A surface made mostly of loops poses a mixed chemical problem: exposed backbone and polar side chains need hydrogen-bond partners, while the nonpolar groups between them are best sheltered from water. The site on this target, a bacterial DUF4280 domain-containing protein, was such a surface.

The target sequence was: MPQKITEKAVLQCDKGTIETQLTVTSQNFFYIENKAIATERDKEPNINIQPLGLCKLKPFSGGYRPCMPAPLLWKQTAEKDELNGHKILLDTSFCPCATGGTIKVVDKGHKESHELE

The starting design, a minibinder of 94 residues, was: GKLEELEEEEEGGSSSSKKKKKMRKYMSEKLYKIYMQNYNMATKMYKEMRKQMKGKGEEAREEARRMFRMMMKMIKENMDMMFEKMEKRIERMQ

Here is the predicted structure of the unmutated complex.
């Protein structure tokens, strides 16, 4: 069962070199373990989604240039669950980056289990 | 939730002034956390660039330093802008 994700969920890009933590700013009313539940609006570069290290699609002099996140839209969000009209993110959600990588969730940010029916 | 907590901590004087002070504290703490996240990631990226440039000559290392300085400048400018937006929103609170 896909699980809701929160503030401090861990993100990884298949073209990145470092994992980073999601910051939630889309809402501050609903929480799991005192961490705000993330929604599809949590996709602003350098605010919600920090650079994921260096970008393997941007080579430079034997290495890579810094990730400059360009998130498009979160995909595979919750089908029915919304907060303030915005779909909730799940640990199966992903976000394509305009540079060409894909940002995915590798840790949901909390230890609770929801929708284990 | 949070608005209830802010209102319950009212003291003498203007209720609007107390709400603004509490909101300013909350938003300032949020901005500080975002700044620290940006700063920590910038230093991680710089360390990784330096590692990849090891043995590649001074021009590569200087470019890594230049990229790091640009990242830090962008962080400062972004934080200044977010702070100004925060102050304007608080001043418009009723």
């Amino acid at each position: 069962m896909p699980q809701k994700i929160t503030e401090k969920a861990v993100l990884q890009c298949d073209k990145g070199t470092i994992e980073t933590q999601l910051t939630v700013t889309s809402q501050n009313f609903f929480y799991i373990e005192n961490k705000a539940i993330a929604t599809e609006r949590d996709k602003e570069p350098n605010i919600n989604i920090q650079p994921l290290g260096l970008c393997k699609l941007k080579p430079f002099s034997g290495g890579y240039r810094p990730c400059m996140p360009a998130p498009l839209l979160w995909k595979q969000t919750a089908e029915k669950d919304e907060l303030n009209g915005h779909k909730i993110l799940l640990d199966t959600s992903f976000c394509p980056c305009a540079t060409g990588g894909t940002i995915k969730v590798v840790d949901k940010g909390h230890k609770e289990s929801h929708e284990l029916e | 939730g949070k608005l209830e907590e802010l209102e319950e901590e009212e003291e003498g004087g203007s209720s609007s002034s107390k709400k603004k002070k509490k909101m300013r504290k909350y938003m300032s703490e949020k901005l500080y956390k975002i700044y620290m996240q940006n700063y920590n990631m910038a230093t991680k990226m710089y360390k990784e660039m330096r590692k990849q440039m090891k043995g590649k000559g001074e021009e590569a290392r200087e470019e890594a330093r230049r990229m790091f300085r640009m990242m830090m400048k962008m962080i400062k400018e972004n934080m200044d802008m977010m702070f100004e937006k925060m102050e304007k929103r608080i001043e418009r609170m009723q």

The binder met the target through its second and third helices. In each round, edits were applied to the incumbent, the best design so far, and judged against it. All structures and binding outcomes described here were computed, and none was measured.

The first round tried E63H, and predicted binding deteriorated sharply. The binder's Glu63, in helix 3, had rested against the target's Phe60. Histidine can pair well with an aromatic ring, but this variant could not be placed reliably on the target. The reach or charge of glutamate may have mattered, though the old contact hardly explained so large a loss.

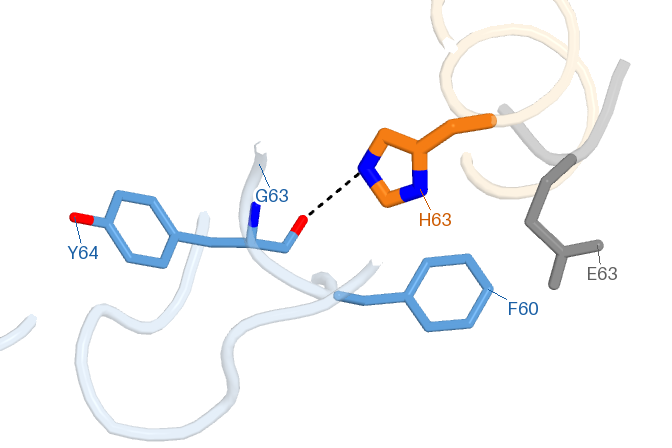
E63H is shown with the target's Phe60, Gly63 and Tyr64, with the old side chain in gray, the new one in orange and target residues in blue. The close-ups each come from a single predicted structure, whose polar contacts are dashed; only those that persist from model to model count as bonds in the text.

Relative to the incumbent, N38M made the design a far poorer predicted binder. Asn38, in binder helix 2, had hydrogen-bonded to the target's Gln50 and to the backbone of its Asn46. Methionine has no amide with which to do this, which probably explains why no dependable model of the complex emerged.

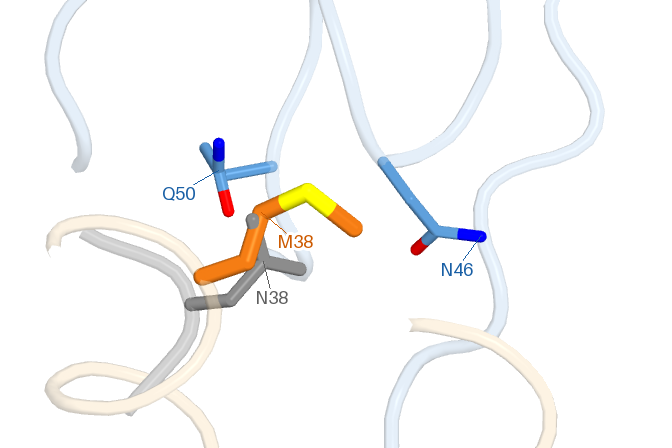
N38M is shown beside the target's Asn46 and Gln50.

Introducing I34T gave much looser modelled binding. One helical turn from Asn38, the binder's Ile34 had nestled against the target's Thr23 and Ile47. Threonine keeps the branched shape but is smaller and more polar, so it plausibly covered this patch less well. The variant's placement was too uncertain to confirm that.

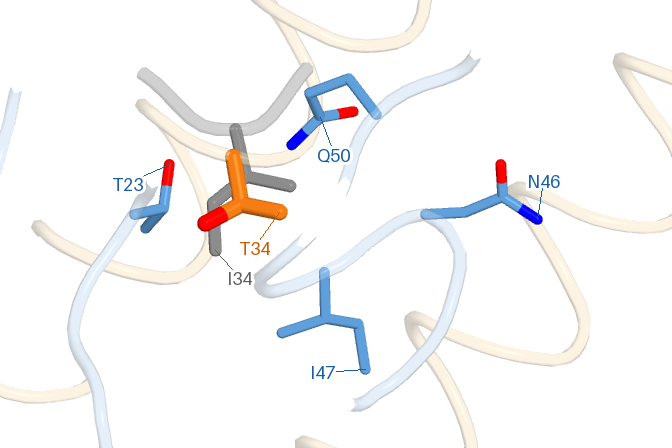
I34T is shown among the target's Thr23, Asn46, Ile47 and Gln50.

With Q37F applied, binding was predicted to be reduced. The binder's Gln37, in helix 2, had hydrogen-bonded to the target's Thr23 and leaned on its Gln50. Phenylalanine lay against the target's Gln21 and Gln50 but gave up the hydrogen bond. Farther along, binder Met41 parted from target Pro51, and binder Met45 from target Pro66, suggesting that the bulky ring disturbed the seating of the helix.

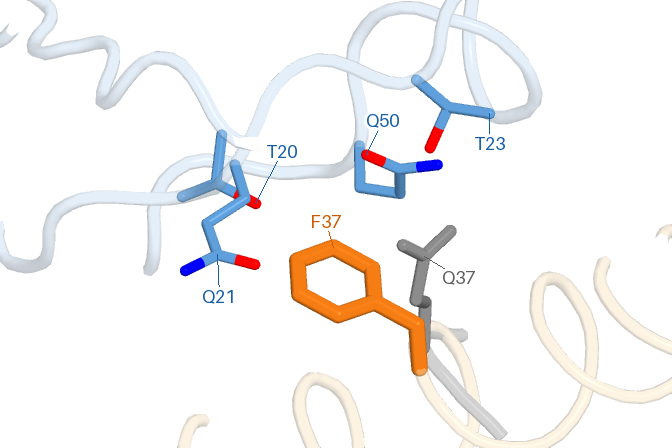
Q37F is shown with the target's Thr20, Gln21, Thr23 and Gln50.

For K2M, the computed verdict was neutral. The binder's Lys2 lay in helix 1, away from the interface, and neither it nor the methionine kept any lasting contact with the target. The edit was not retained.

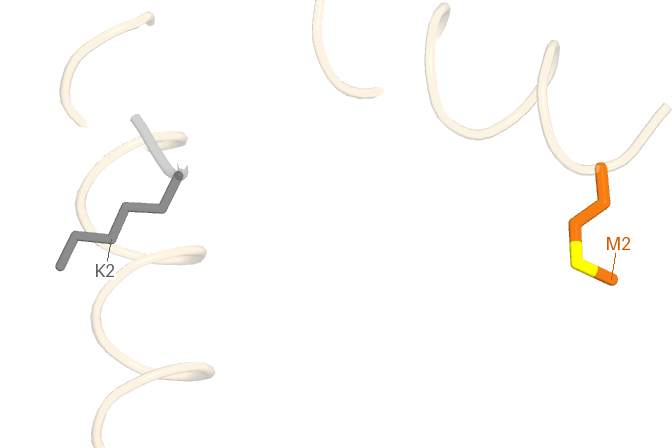
K2M is shown with the old binder overlaid on the new pose and no target residue near enough to draw.

The next round brought K56R, and predicted binding persisted essentially unchanged. Lys56, in a binder loop, had only grazed the target's Ser61, and arginine brushed Ser61 and Gly62 just as lightly. Exchanging positive side chains at the rim apparently offered little, and the incumbent stayed.

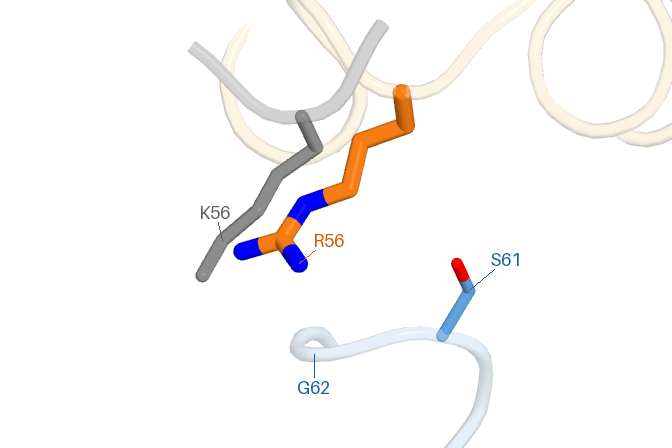
K56R is shown near the target's Ser61 and Gly62.

K30E made the design a much poorer binder in the model. The binder's Lys30, in helix 2, had donated a hydrogen bond to the backbone of the target's Val24. Glutamate cannot donate that bond and would bring negative charge near the target's Glu7. Either effect could have contributed, but there was no trustworthy bound structure to inspect.

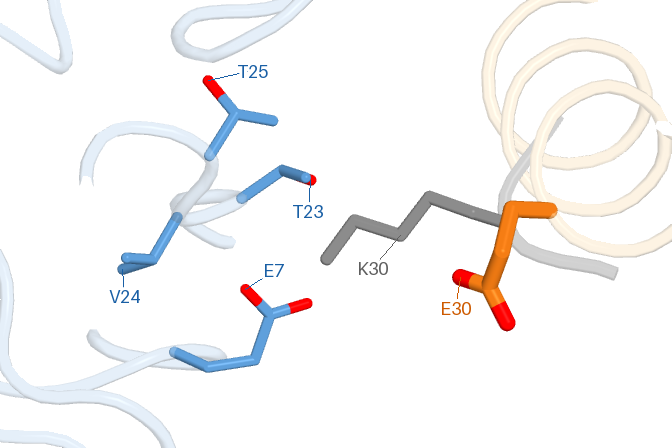
K30E is shown with the target's Glu7, Thr23, Val24 and Thr25.

When E48M was introduced, predicted binding became much tighter. Glu48, in binder helix 2, had lain against the target's Leu54, and methionine kept the same partner. The likely gain was in chemical match: a carboxylate is costly to withdraw from water beside a leucine, whereas methionine offers a flexible, nonpolar surface. A salt bridge also appeared between binder Lys33 and target Glu7. This design became the incumbent.

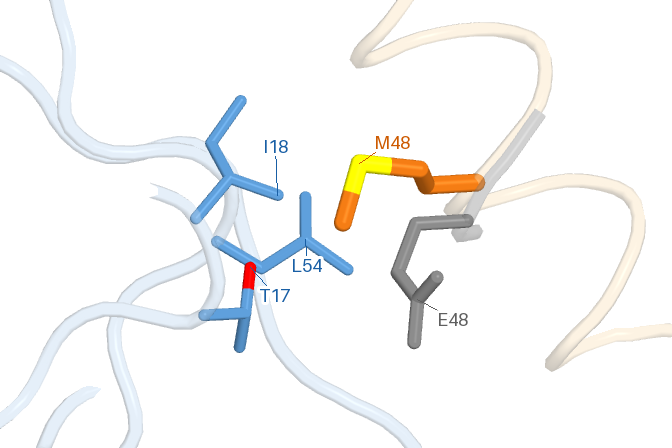
E48M is shown beside the target's Thr17, Ile18 and Leu54.

With I34T, Q37F and M48H applied together, expected binding was greatly reduced, and the binder had no well-defined position on the target. All three edits fell in helix 2, where Ile34 had touched the target's Thr23 and Ile47, Gln37 had hydrogen-bonded to its Thr23, and Met48 had covered its Leu54. The first two edits had already been harmful singly, so the loss said little about histidine at position 48. The set was discarded.

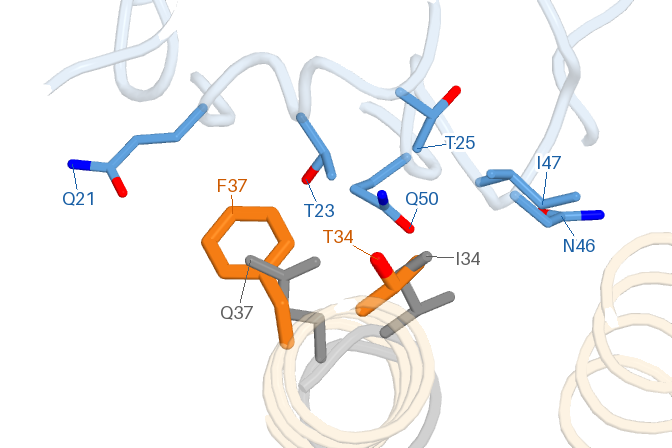
I34T and Q37F are shown with target residues including Gln21, Thr23, Ile47 and Gln50.

K30E was then tried on the incumbent carrying Met48, and the computed verdict was strongly unfavorable. Here the binder's Lys30 had formed a salt bridge with the target's Glu7 as well as bonding to its Val24 backbone, while glutamate held on to nothing. Nearby, binder Tyr26, Lys33 and Ile34 lost their respective contacts with target Asn28, Glu7 and Thr23. Charge reversal seemed to loosen this whole end of the helix, and a new contact between binder Gln52 and target Leu54 did not make up for it.

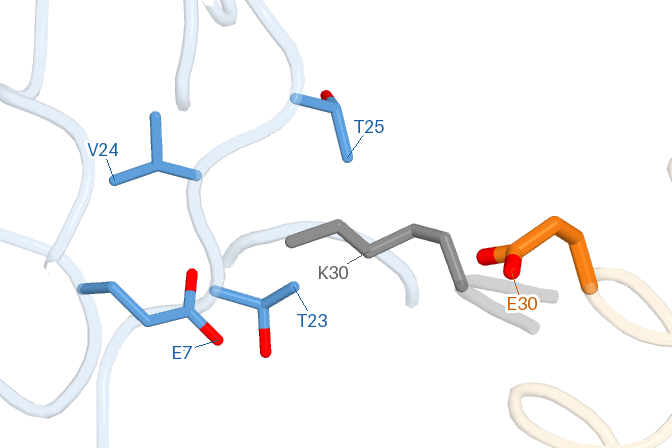
K30E is shown facing the target's Glu7, Thr23, Val24 and Thr25.

A round combining K30Q, K33H and A60E left predicted binding about where it was. The binder's Gln30 preserved the hydrogen bond to the target's Val24 backbone, but neither it nor His33 kept a salt bridge to target Glu7. In binder helix 3, Ala60 had scarcely reached the target's Phe60 and Ser61, whereas glutamate pressed against both and hydrogen-bonded to the serine. Binder Met45 and Met67 also drew away from target Leu54 and Arg65, respectively. Gains may have offset losses, or a neutral donor may have sufficed at position 30. None of these edits was kept.

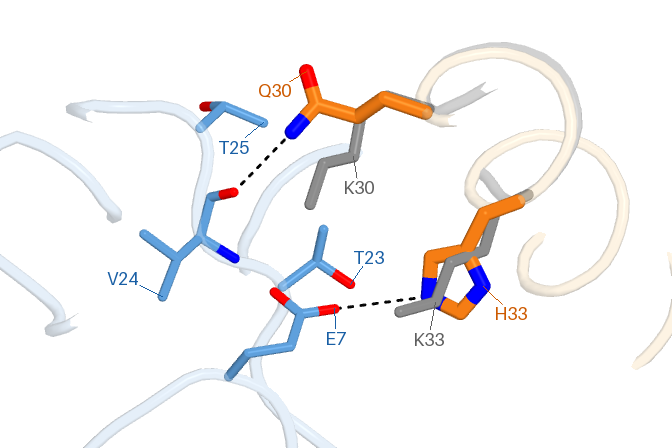
K30Q and K33H are shown with the target's Glu7, Thr23, Val24 and Thr25.

Compared with the incumbent, M74Q made the design a better predicted binder. Met74, in binder helix 3, had rested on the target's Met68. Glutamine kept that contact, reached the target's Asn46 and hydrogen-bonded to the backbone of its Pro69, so an amide appeared to suit this partly polar spot. Binder Asn38 and Asn78 gained hydrogen bonds to target Asn46 and the Pro45 backbone, respectively, and binder Met71 met target Met68. Although the binder's Lys33, Gln37 and Met45 gave up contacts, Gln74 was carried forward with Met48.

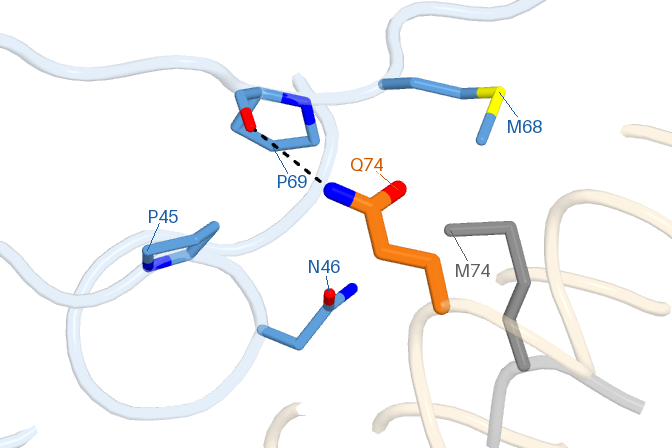
M74Q is shown among the target's Pro45, Asn46, Met68 and Pro69.

Introducing M23A, N38D and A60T together gave far looser modelled binding, with no credible bound arrangement. The binder's Met23 and Ala60 had only skimmed the target, the former at Asn28 and the latter at Phe60 and Ser61. Its Asn38, by contrast, had been hydrogen-bonded to target Asn46 and Gln50. Aspartate has nearly the same shape but replaces a donor with a negative charge. That made N38D the likeliest cause, in keeping with N38M, although it was never tested alone.

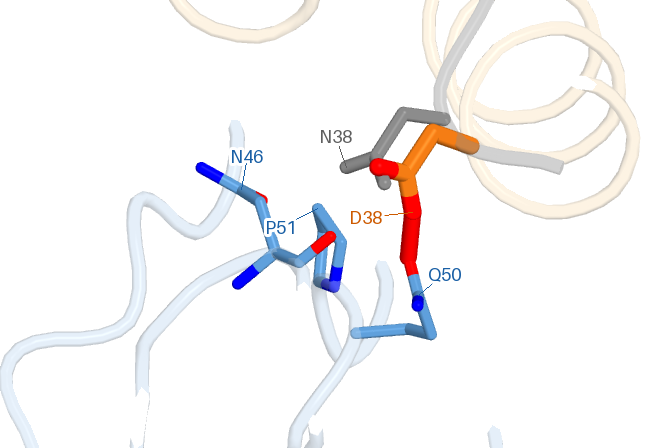
N38D is shown with the target's Asn46, Gln50 and Pro51.

With M41K applied, predicted binding was roughly maintained. Met41, in binder helix 2, had covered the target's Ile18 and Pro51; lysine instead hydrogen-bonded to its Thr20 and ran alongside its Gln50. Among other shifts, binder Gln37 gained a hydrogen bond to target Gln50, while binder Asn38 lost its bonds to the side chains of target Asn46 and Gln50. It looked like an even trade, and the incumbent stood.

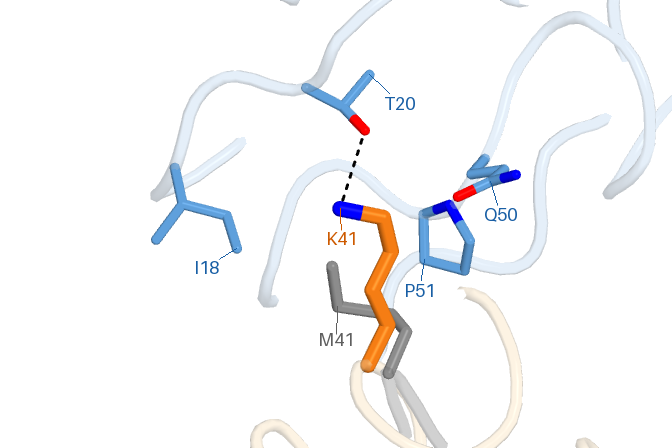
M41K is shown beside the target's Ile18, Thr20, Gln50 and Pro51.

For M41L, M71Q and M79R together, the computed verdict was favorable. The binder's Leu41 settled against the target's Thr20 and Gln50 in place of Ile18 and Pro51. In binder helix 3, Gln71 kept methionine's contact with target Pro66, let go of Met68 and hydrogen-bonded to the backbone of Cys67. Binder Arg79 only grazed the target's Ile47, on which Met79 had rested.

Elsewhere, binder Met45 and Gln52 closed on target Leu54, and binder Met49 on target Arg65, while the binder's Asn38 and Gln74 gave up some interactions, including the latter's bond to the target's Pro69. The new backbone bond and fuller cover of Leu54 were plausible sources of the gain, but no single edit could be credited. All three passed into the new incumbent.

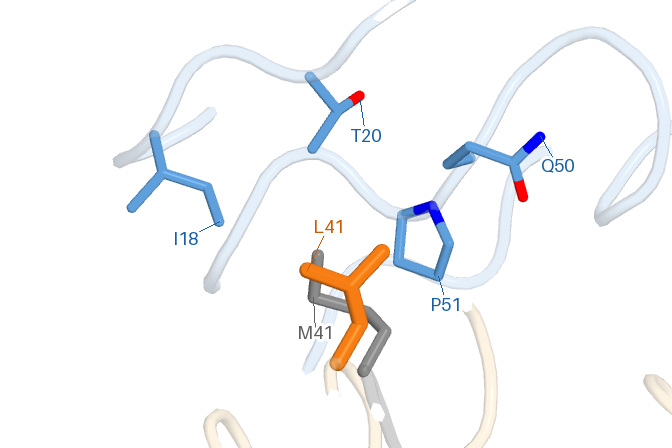
M41L is shown with the target's Ile18, Thr20, Gln50 and Pro51.

In the round with K30R, predicted binding deteriorated. Arginine reproduced the binder lysine's salt bridge to target Glu7 and its hydrogen bond to the Val24 backbone, so the local contacts did not explain the result. Farther away, binder Met45, Gln71 and Ile75 lost their respective interactions with target Leu54, Cys67 and Asn46. Accommodating the larger guanidinium group may have shifted the binder, and lysine was retained.

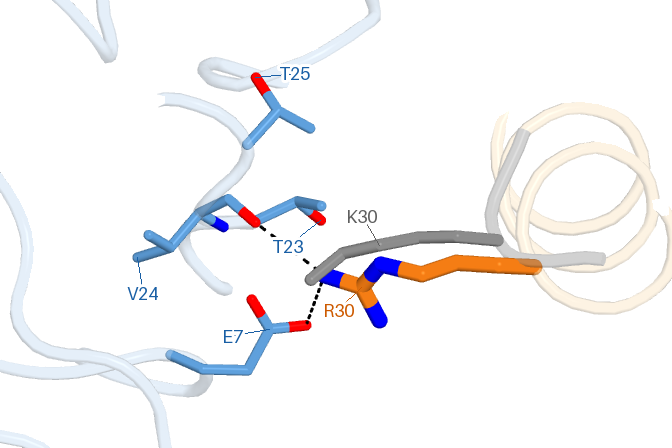
K30R is shown with the target's Glu7, Thr23, Val24 and Thr25.

The best design overall carried M41L, E48M, M71Q, M74Q and M79R. It was predicted to bind far better than the starting design, and its interface was modelled with confidence.

Its sequence was: GKLEELEEEEEGGSSSSKKKKKMRKYMSEKLYKIYMQNYNLATKMYKMMRKQMKGKGEEAREEARRMFRMQMKQIKENRDMMFEKMEKRIERMQ

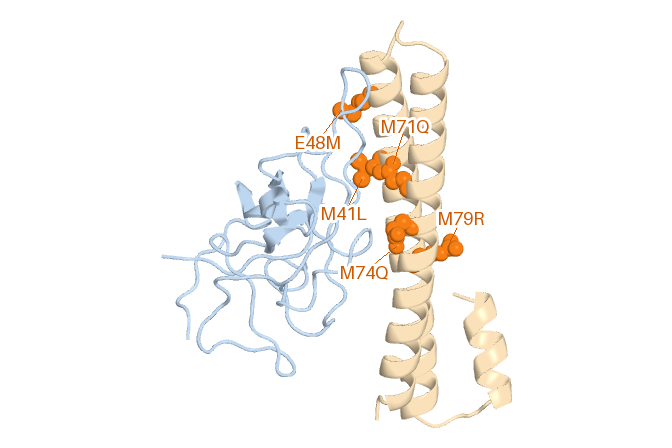
The whole final complex is shown with the target in pale blue, the binder in pale orange and the side chains that differ from the start as orange spheres.

Along binder helix 2, the predictions favored lysine at position 30 for the target's Glu7 and Val24 backbone, a nonpolar isoleucine at 34 for its Thr23 and Ile47, and the neutral amide of asparagine at 38 for its Asn46 and Gln50. They strongly preferred methionine to glutamate at 48, where it joined the binder's Met45 over target Leu54. Position 41 was more permissive, accepting methionine, lysine or, alongside other edits, leucine.

Along helix 3, they favored keeping glutamate at 63, which in the final model touched the target's Phe60 and formed a salt bridge with its Arg65. They also favored glutamine at 74 and, as part of a combined change, at 71, beside the target loop from Pro66 to Pro69. The choices to avoid were glutamate or arginine at 30, threonine at 34, phenylalanine at 37, histidine at 63 and loss of the amide at 38, while the edits in helix 1 and the binder's loop made little predicted difference.